# Reading a minibinder interface, side chain by side chain

The target is a DUF2441 domain-containing protein from Eubacteriales, or possibly one domain of it.

Target sequence: MPEFIAYHVVTERPMKLGQHILLGQGHHNGVYARVMAKMALVKEIYAHPDRYAGASLEHHTAVALRELAMEEVRRESFPQYPSRMASLYVSETLREAEDWAEFFAEGCKRPTYHIVKLRVRGNLFSGDACNCFDGLPDREQNLVLARNYWQNGPSGEGRPVKELLVDGDIEVAEIIREINRNL

Its binding site is broad and largely helical, with strands and loops mixing aromatic, aliphatic and charged side chains. The binder has 72 residues and four helices.

Starting binder: SFAYLIHKLIKKHGASNDPKSRIALFKKVRNSNDSEDLKLIEQIPDEIPDEQSFVDNPDVSEEEFLQMLDSL

Predicted complex (target, then binder):
Amino acid sequence: MPEFIAYHVVTERPMKLGQHILLGQGHHNGVYARVMAKMALVKEIYAHPDRYAGASLEHHTAVALRELAMEEVRRESFPQYPSRMASLYVSETLREAEDWAEFFAEGCKRPTYHIVKLRVRGNLFSGDACNCFDGLPDREQNLVLARNYWQNGPSGEGRPVKELLVDGDIEVAEIIREINRNL
Amino acid sequence: SFAYLIHKLIKKHGASNDPKSRIALFKKVRNSNDSEDLKLIEQIPDEIPDEQSFVDNPDVSEEEFLQMLDSL
């Protein structure tokens, strides 16, 4: 199985050297739980789209509509890529991770623990965040937008905003840098 | 994704998405009174996968999830 290196900025909870993170094959991330909490409402919206046309959707509902469309298209046409609900966002280079760490710590004032080097045995998708979207009450439109995301199709923006997703067996191979521990 | 939300804010303000420019924008927006901008910033944690969801026992089985997805 192919193995590759990636970098990750840890902001939620410290990771430990040698820790394994399993994603895919029934192992999910936090987006999954938030989407599942909205399943009944998504079914209602798709059964009665007229009731929701023109309405401002609550943020987590719009996320659920998007992520379910993303997963439907992925399973059908792009099964080689990680699920967005069972993946970790990573950086290709240490420099990119350092830039994100500064963003989280200085820009967002978010607790930022460390940068880790990951050894990944799994799948990778390199995408454009500009092709992400706010989910709509229109199922067919969500599927069109989701297909464009997985195809790395045009976004109408001048430059792509790279986002990398990984899944599989993810090992913390090194803690490169300790940043903030006041949690 | 959090990158998508950052992109939305960058686009709204006509800013650049290089590392220094996005930090400067977020510092500016955090100190503003624009409720739409502040709402976008507050949504960024919701777009970051959190590690607590990396558990072996999901609330809904994979088979149940797939059946729900197929029924949409």

All structures and outcomes here are a model's predictions, plausible but untested by experiment. Each candidate makes substitutions in the best binder so far, the running best, and is compared with it.

## 1. What comes of leucine in place of Ile23, and tyrosine in place of both Pro58 and Ser61?

Result: The candidate ranks about the same. In helix 2, Leu23 keeps contact with target Glu102 but trades Phe103 for Glu106. Both loop positions previously only grazed the target. Now Tyr58 lies against target Gln25, Gly26 and His27, and Tyr61 against Tyr32, but the extra contact brings no net gain.

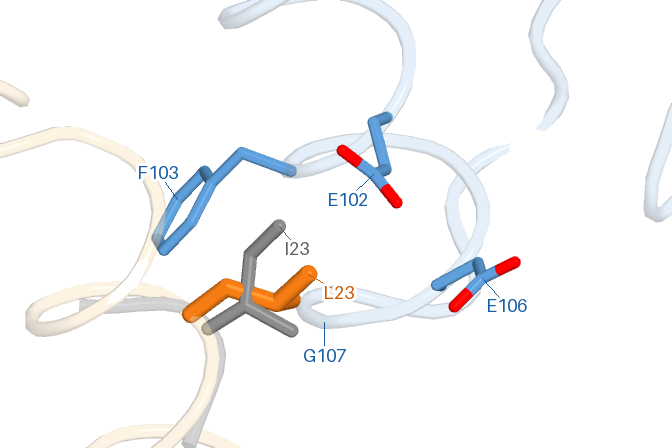
Leucine in place of Ile23 near target Glu102, Phe103 and Glu106, with the old side chain gray, the new one orange and target residues blue. These views use one predicted model apiece and draw its polar contacts as dashes; only those that persist from model to model count as bonds in the text.

## 2. How about arginine in place of His7 and tryptophan in place of Ile48?

Result: Predicted affinity decreases. Arg7, in helix 1, forms a salt bridge with target Glu157, which histidine leaned on. In helix 3, Trp48 keeps isoleucine's contacts with target Phe104 and Arg110 and adds His8 and Tyr89. These apparent gains don't explain the decline, and either substitution could be responsible.

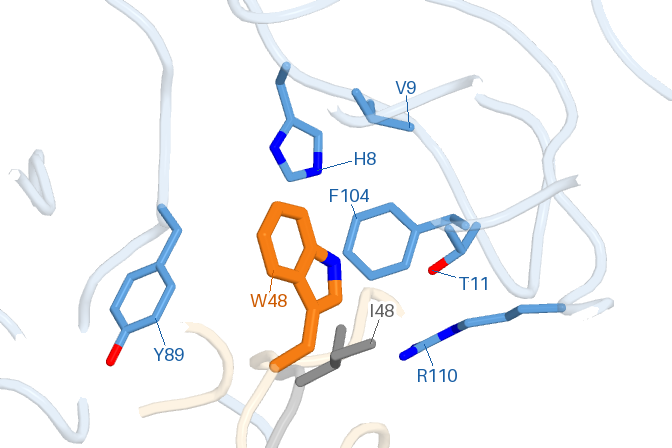
Tryptophan in place of Ile48, with target His8, Tyr89, Phe104 and Arg110.

## 3. Does helix 2 take valine in place of Ile23 and tyrosine in place of Arg30?

Result: The pair is predicted to be harmless. Val23 still covers target Glu102 and Phe103, and adds Glu106. Tyr30 removes a positive charge beside target Lys109 and shifts a backbone hydrogen bond from target Gly107 to Cys108, without improving the ranking.

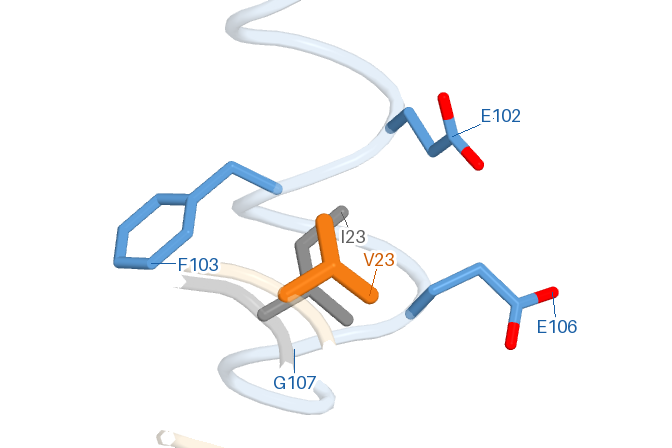
Valine in place of Ile23, with target Glu102, Phe103 and Glu106.

## 4. What about alanine in place of Arg22 and aspartate in place of Glu47?

Result: This is a far poorer predicted binder. Arg22, in helix 2, rests against target Trp100 and Phe103, whereas alanine only brushes Phe103. In helix 3, the shorter Asp47 loses glutamate's salt bridge to target Arg66 and most of its contact with His59. Lost reach may matter at either position.

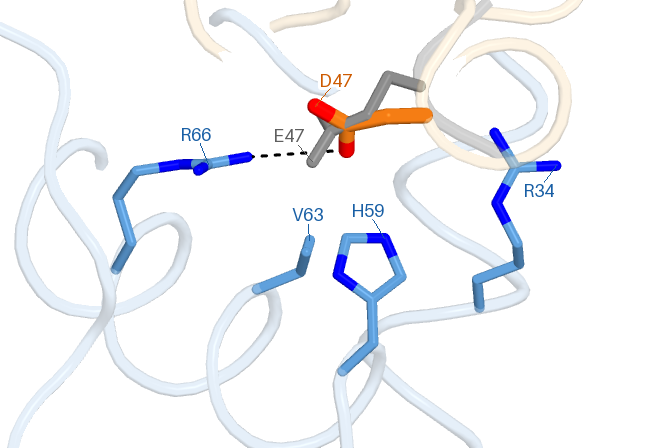
Aspartate in place of Glu47, with target His59, Val63 and Arg66.

## 5. What follows from leucine in place of Arg22 and methionine in place of Phe54?

Result: The candidate ranks worse. Leu22 holds on to target Phe103 but loses Trp100. In the loop after helix 3, Phe54 sits against target Ile21, Leu23 and Asn29, while flexible methionine finds no steady partner. Either loss could account for the drop.

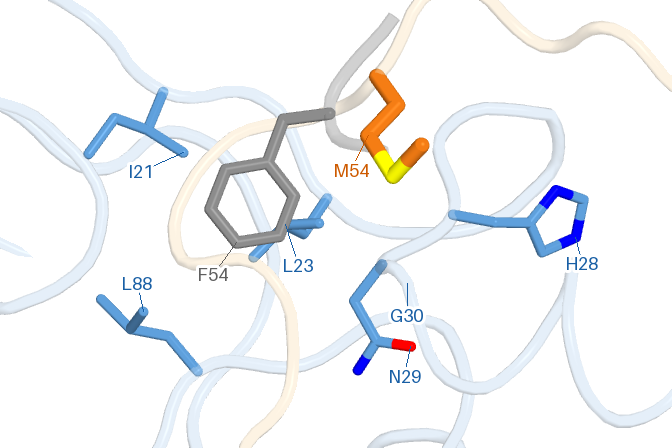
Methionine in place of Phe54, with target Ile21, Leu23 and Asn29.

## 6. How does the binder fare with asparagine in place of both Asp50 and Leu72?

Result: Predicted affinity holds steady. Asn50, in helix 3, removes a negative charge near target Glu12. At the binder's tail, Asn72 gives up leucine's contacts with target Val42, Lys43, Tyr46 and Leu68. The effects may cancel, or both may be small.

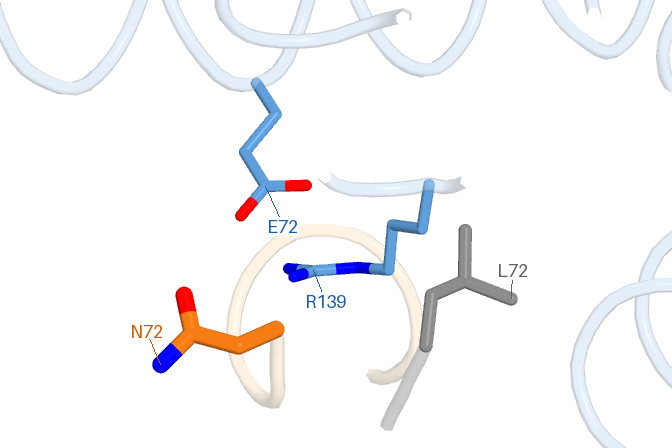
Asparagine in place of Leu72 near target Glu72 and Arg139, with the old binder overlaid on the new pose.

## 7. What of arginine in place of Glu51, tyrosine in place of Phe54 and lysine in place of Glu62?

Result: The ranking is essentially unchanged. Arg51, in helix 3, stays on target Met15 and adds a hydrogen bond to the backbone of Arg13. Tyr54 retains only target Ile21, and Lys62, in helix 4, loses glutamate's hydrogen bond to target His28.

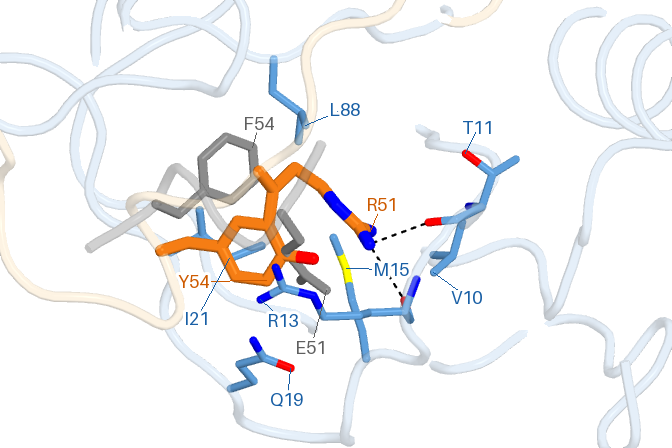
Arginine in place of Glu51 and tyrosine in place of Phe54, with target Arg13, Met15 and Ile21.

## 8. What does leucine in place of Phe54 do alone?

Result: It is predicted to be harmless. Leucine gives up the ring's contacts and just skims target His28, while binder Asp50 and Gln52 gain hydrogen bonds to target Gly30 and Arg13. The ring seems dispensable, perhaps because its neighbors compensate.

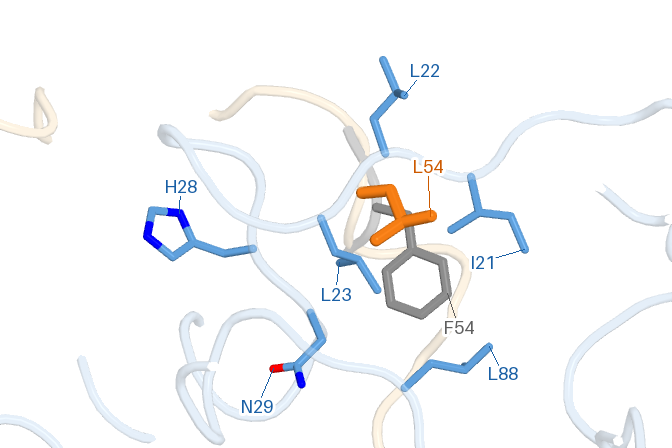
Leucine in place of Phe54, with target Ile21, Leu23, His28 and Asn29.

## 9. And phenylalanine in place of Met68?

Result: The predicted binder is neither better nor poorer. From helix 4, the ring reaches beyond target Met39 to Val42, Lys43 and Leu68. Binder Leu72 loses Val42, however, so phenylalanine may partly be taking over surface that was already covered.

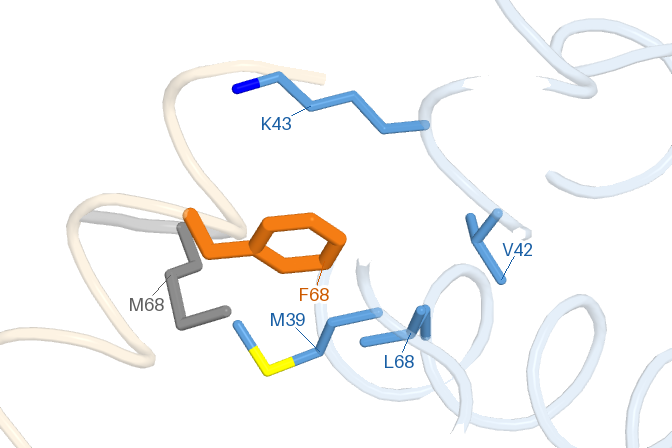
Phenylalanine in place of Met68, with target Met39, Val42, Lys43 and Leu68.

## 10. Does asparagine in place of Arg30 make a difference?

Result: Predicted affinity stays about level. Asparagine keeps the hydrogen bond to the backbone of target Gly107, while shedding both the contact with Lys109 and the like charge beside it. Arginine appears unnecessary here.

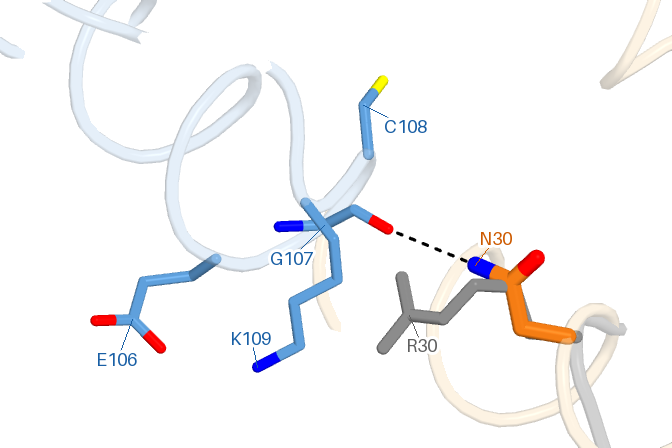
Asparagine in place of Arg30, with target Gly107 and Lys109.

## 11. What happens with threonine in place of Asp46 and valine in place of Ser61?

Result: The candidate ranks level with the running best, which is still the starting binder. In helix 3, Thr46 hydrogen-bonds to target His59 where aspartate used His60. Val61 touches target Gly26, while binder Leu69 loses target Leu68 and Glu71. Contacts move around without a net benefit.

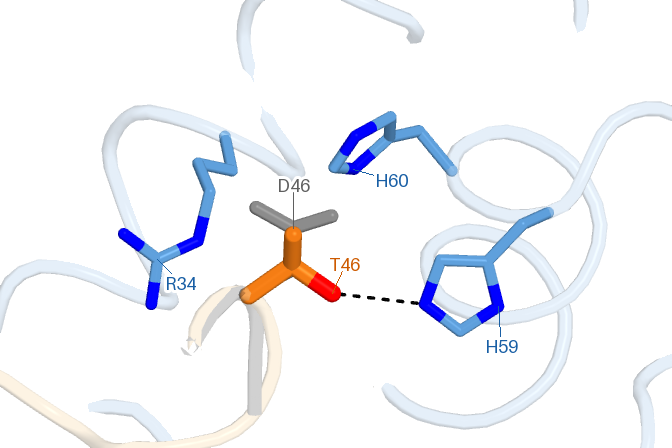
Threonine in place of Asp46, with target Arg34, His59 and His60.

## 12. How about leucine in place of Pro45 and glutamine in place of Met68?

Result: Predicted affinity increases, and both substitutions join the running best. In helix 3, proline hardly reaches the target, but Leu45 settles against target Cys108 and its backbone hydrogen-bonds to Arg110. Gln68 touches target Met39, as methionine did, and binder Asp46 gains a salt bridge to target Arg34. Leucine's new hydrophobic contact is a plausible cause, though it is not tested alone.

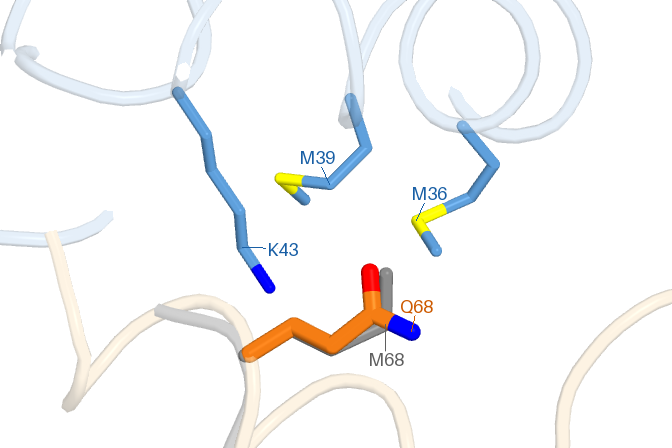
Glutamine in place of Met68, with target Met36, Met39 and Lys43.

## 13. What comes of leucine in place of Ala3, threonine in place of Ile23 and leucine in place of Phe54?

Result: The candidate ranks better, and all three carry forward. In helix 1, Leu3 reaches target Tyr89, Trp100 and Glu163, where alanine made only glancing contact. Thr23 keeps target Phe103 but leaves Glu102, and Leu54 touches target Leu23 and Asn29. Leu54 was neutral alone earlier, so better filling by Leu3 is an appealing but unproven explanation.

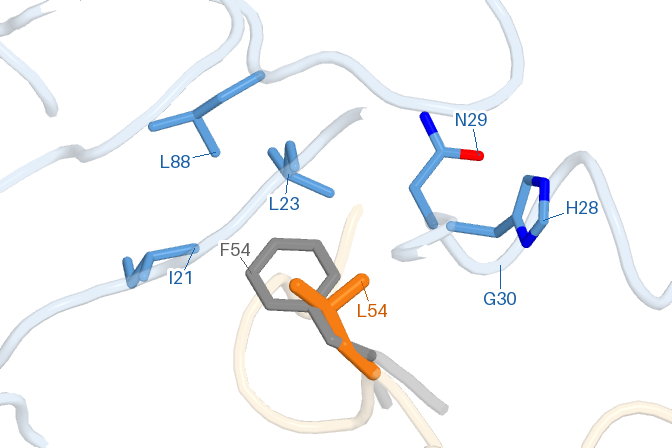
Leucine in place of Phe54, with target Ile21, Leu23 and Asn29.

## 14. What about tyrosine in place of Ser1, lysine in place of Tyr4 and leucine in place of Ile48?

Result: The trio is predicted to be harmful. At the binder's tip, Tyr1 drops serine's hydrogen bond to target Glu163 and takes over Phe133 and Asp134, former partners of Tyr4 in helix 1. Lys4 turns to target Cys130 and Cys132, and binder Lys8 loses its salt bridge to target Asp134. Leu48 loses target Phe104. Both candidates that replace Ile48 decline, though neither isolates it.

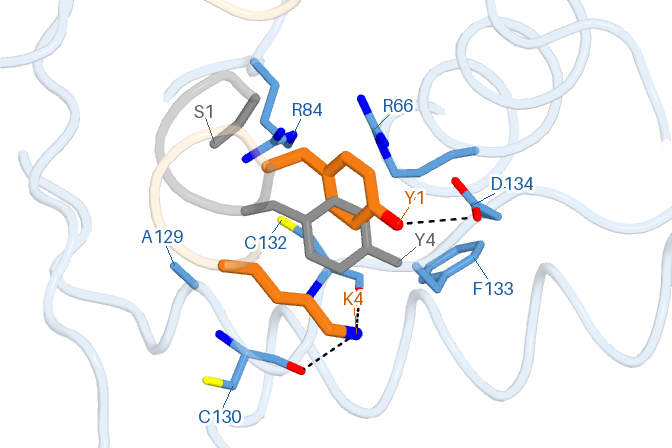
Tyrosine in place of Ser1 and lysine in place of Tyr4, with target Cys130, Cys132, Phe133 and Asp134.

## 15. What follows from tyrosine in place of Asn17 and glutamine in place of Asp70?

Result: Predicted affinity is much the same. Loop residue 17, previously without a stable partner, now touches target Val161. In helix 4, Gln70 forfeits the salt bridge to target Arg75, but binder Glu62 forms one instead, which may offset the loss.

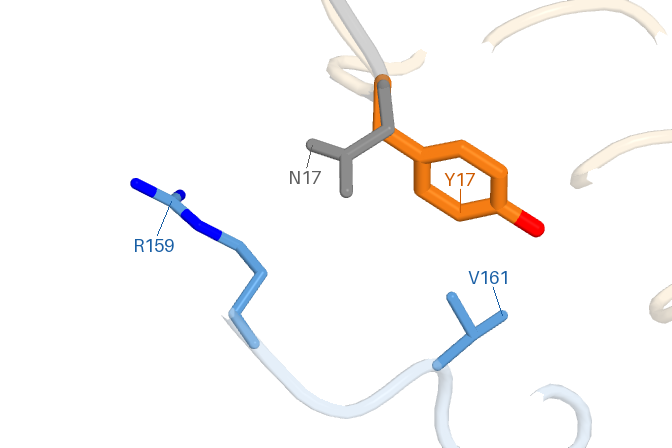
Tyrosine in place of Asn17, with target Arg159 and Val161.

## 16. What does leucine in place of Arg22 do alone?

Result: It makes a poorer predicted binder. Leucine still touches target Trp100 and Phe103, but three other binder contacts vanish: Phe2 with target Tyr89, Thr23 with Phe103, and a Tyr4 hydrogen bond to Asp134. Arginine's long, positively charged side chain may suit the aromatic rings and help seat both helices. That would fit the earlier declines with alanine and leucine.

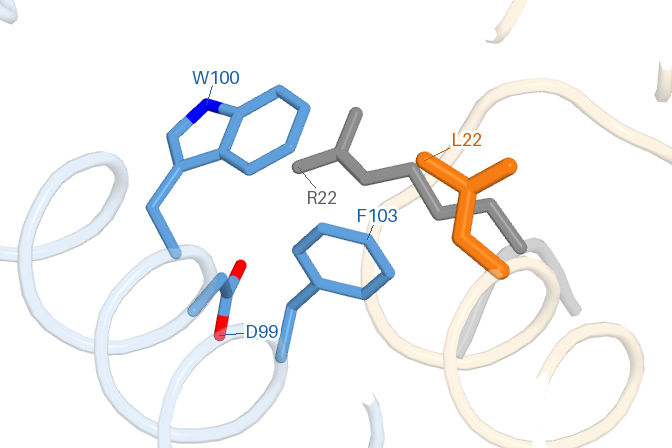
Leucine in place of Arg22, with target Asp99, Trp100 and Phe103.

## 17. And phenylalanine in place of Leu69?

Result: The substitution is predicted to be harmless. In helix 4, the ring keeps target Leu68 and Glu71 but loses Glu72 and Arg75, whose salt bridge passes from binder Asp70 to Glu62. Extra bulk offers no evident advantage.

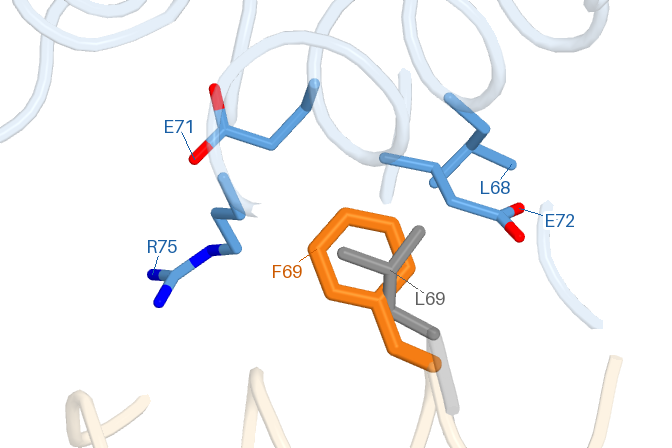
Phenylalanine in place of Leu69, with target Leu68, Glu71, Glu72 and Arg75.

## 18. What happens with alanine in place of Pro49?

Result: The candidate ranks better and becomes the running best. Alanine, in helix 3, loses proline's backbone hydrogen bond to target Arg110 and makes little contact itself. Its neighbor Asp50, however, gains backbone-to-backbone hydrogen bonds with target Gly30 and Val31. Removing proline's rigid ring may let this stretch settle into a better fit.

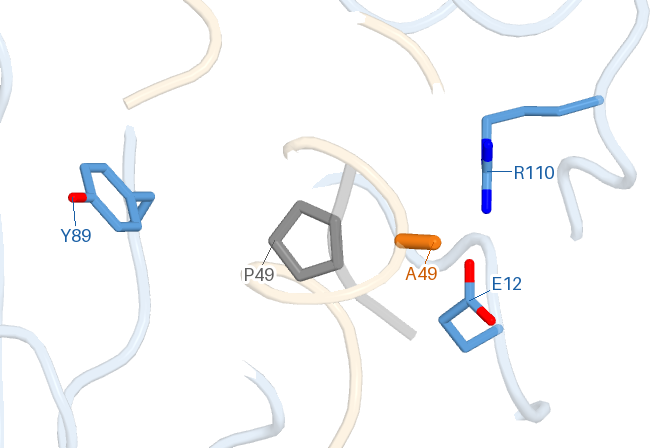
Alanine in place of Pro49, with target Glu12, Tyr89 and Arg110.

## What this target wants

The overall best is candidate 18, a far better predicted binder than the start, with a confidently modelled interface. It carries Leu3, Thr23, Leu45, Ala49, Leu54 and Gln68.

Final binder: SFLYLIHKLIKKHGASNDPKSRTALFKKVRNSNDSEDLKLIEQILDEIADEQSLVDNPDVSEEEFLQQLDSL

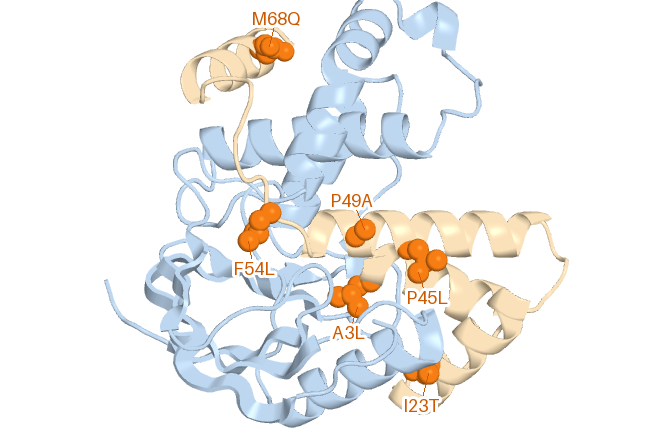
The final complex, with the target pale blue, the binder pale orange and side chains that differ from the start as orange spheres.

The predictions favor hydrophobic cover for target Trp100, Phe103 and Phe104, supplied by binder Phe2, Leu3, Ile6, Phe26 and Ile48. They favor arginine at binder position 22, against target Trp100, and alanine over proline at 49, the two preferences shown by single substitutions.

Evidence from combined substitutions is weaker, but supports binder Leu45 on target Cys108, Tyr4 on Phe133 and Asp134, and Glu47 reaching Arg66. Binder Phe65 and Leu69 supply much of helix 4's hydrophobic contact, while positions 23, 30, 54 and 68 accept some variety.

The predictions argue against replacing Arg22 with a shorter, uncharged residue and, less firmly, against shortening Glu47 or changing Tyr4 or Ile48. They give little reason to add aromatic bulk just to touch more of the target.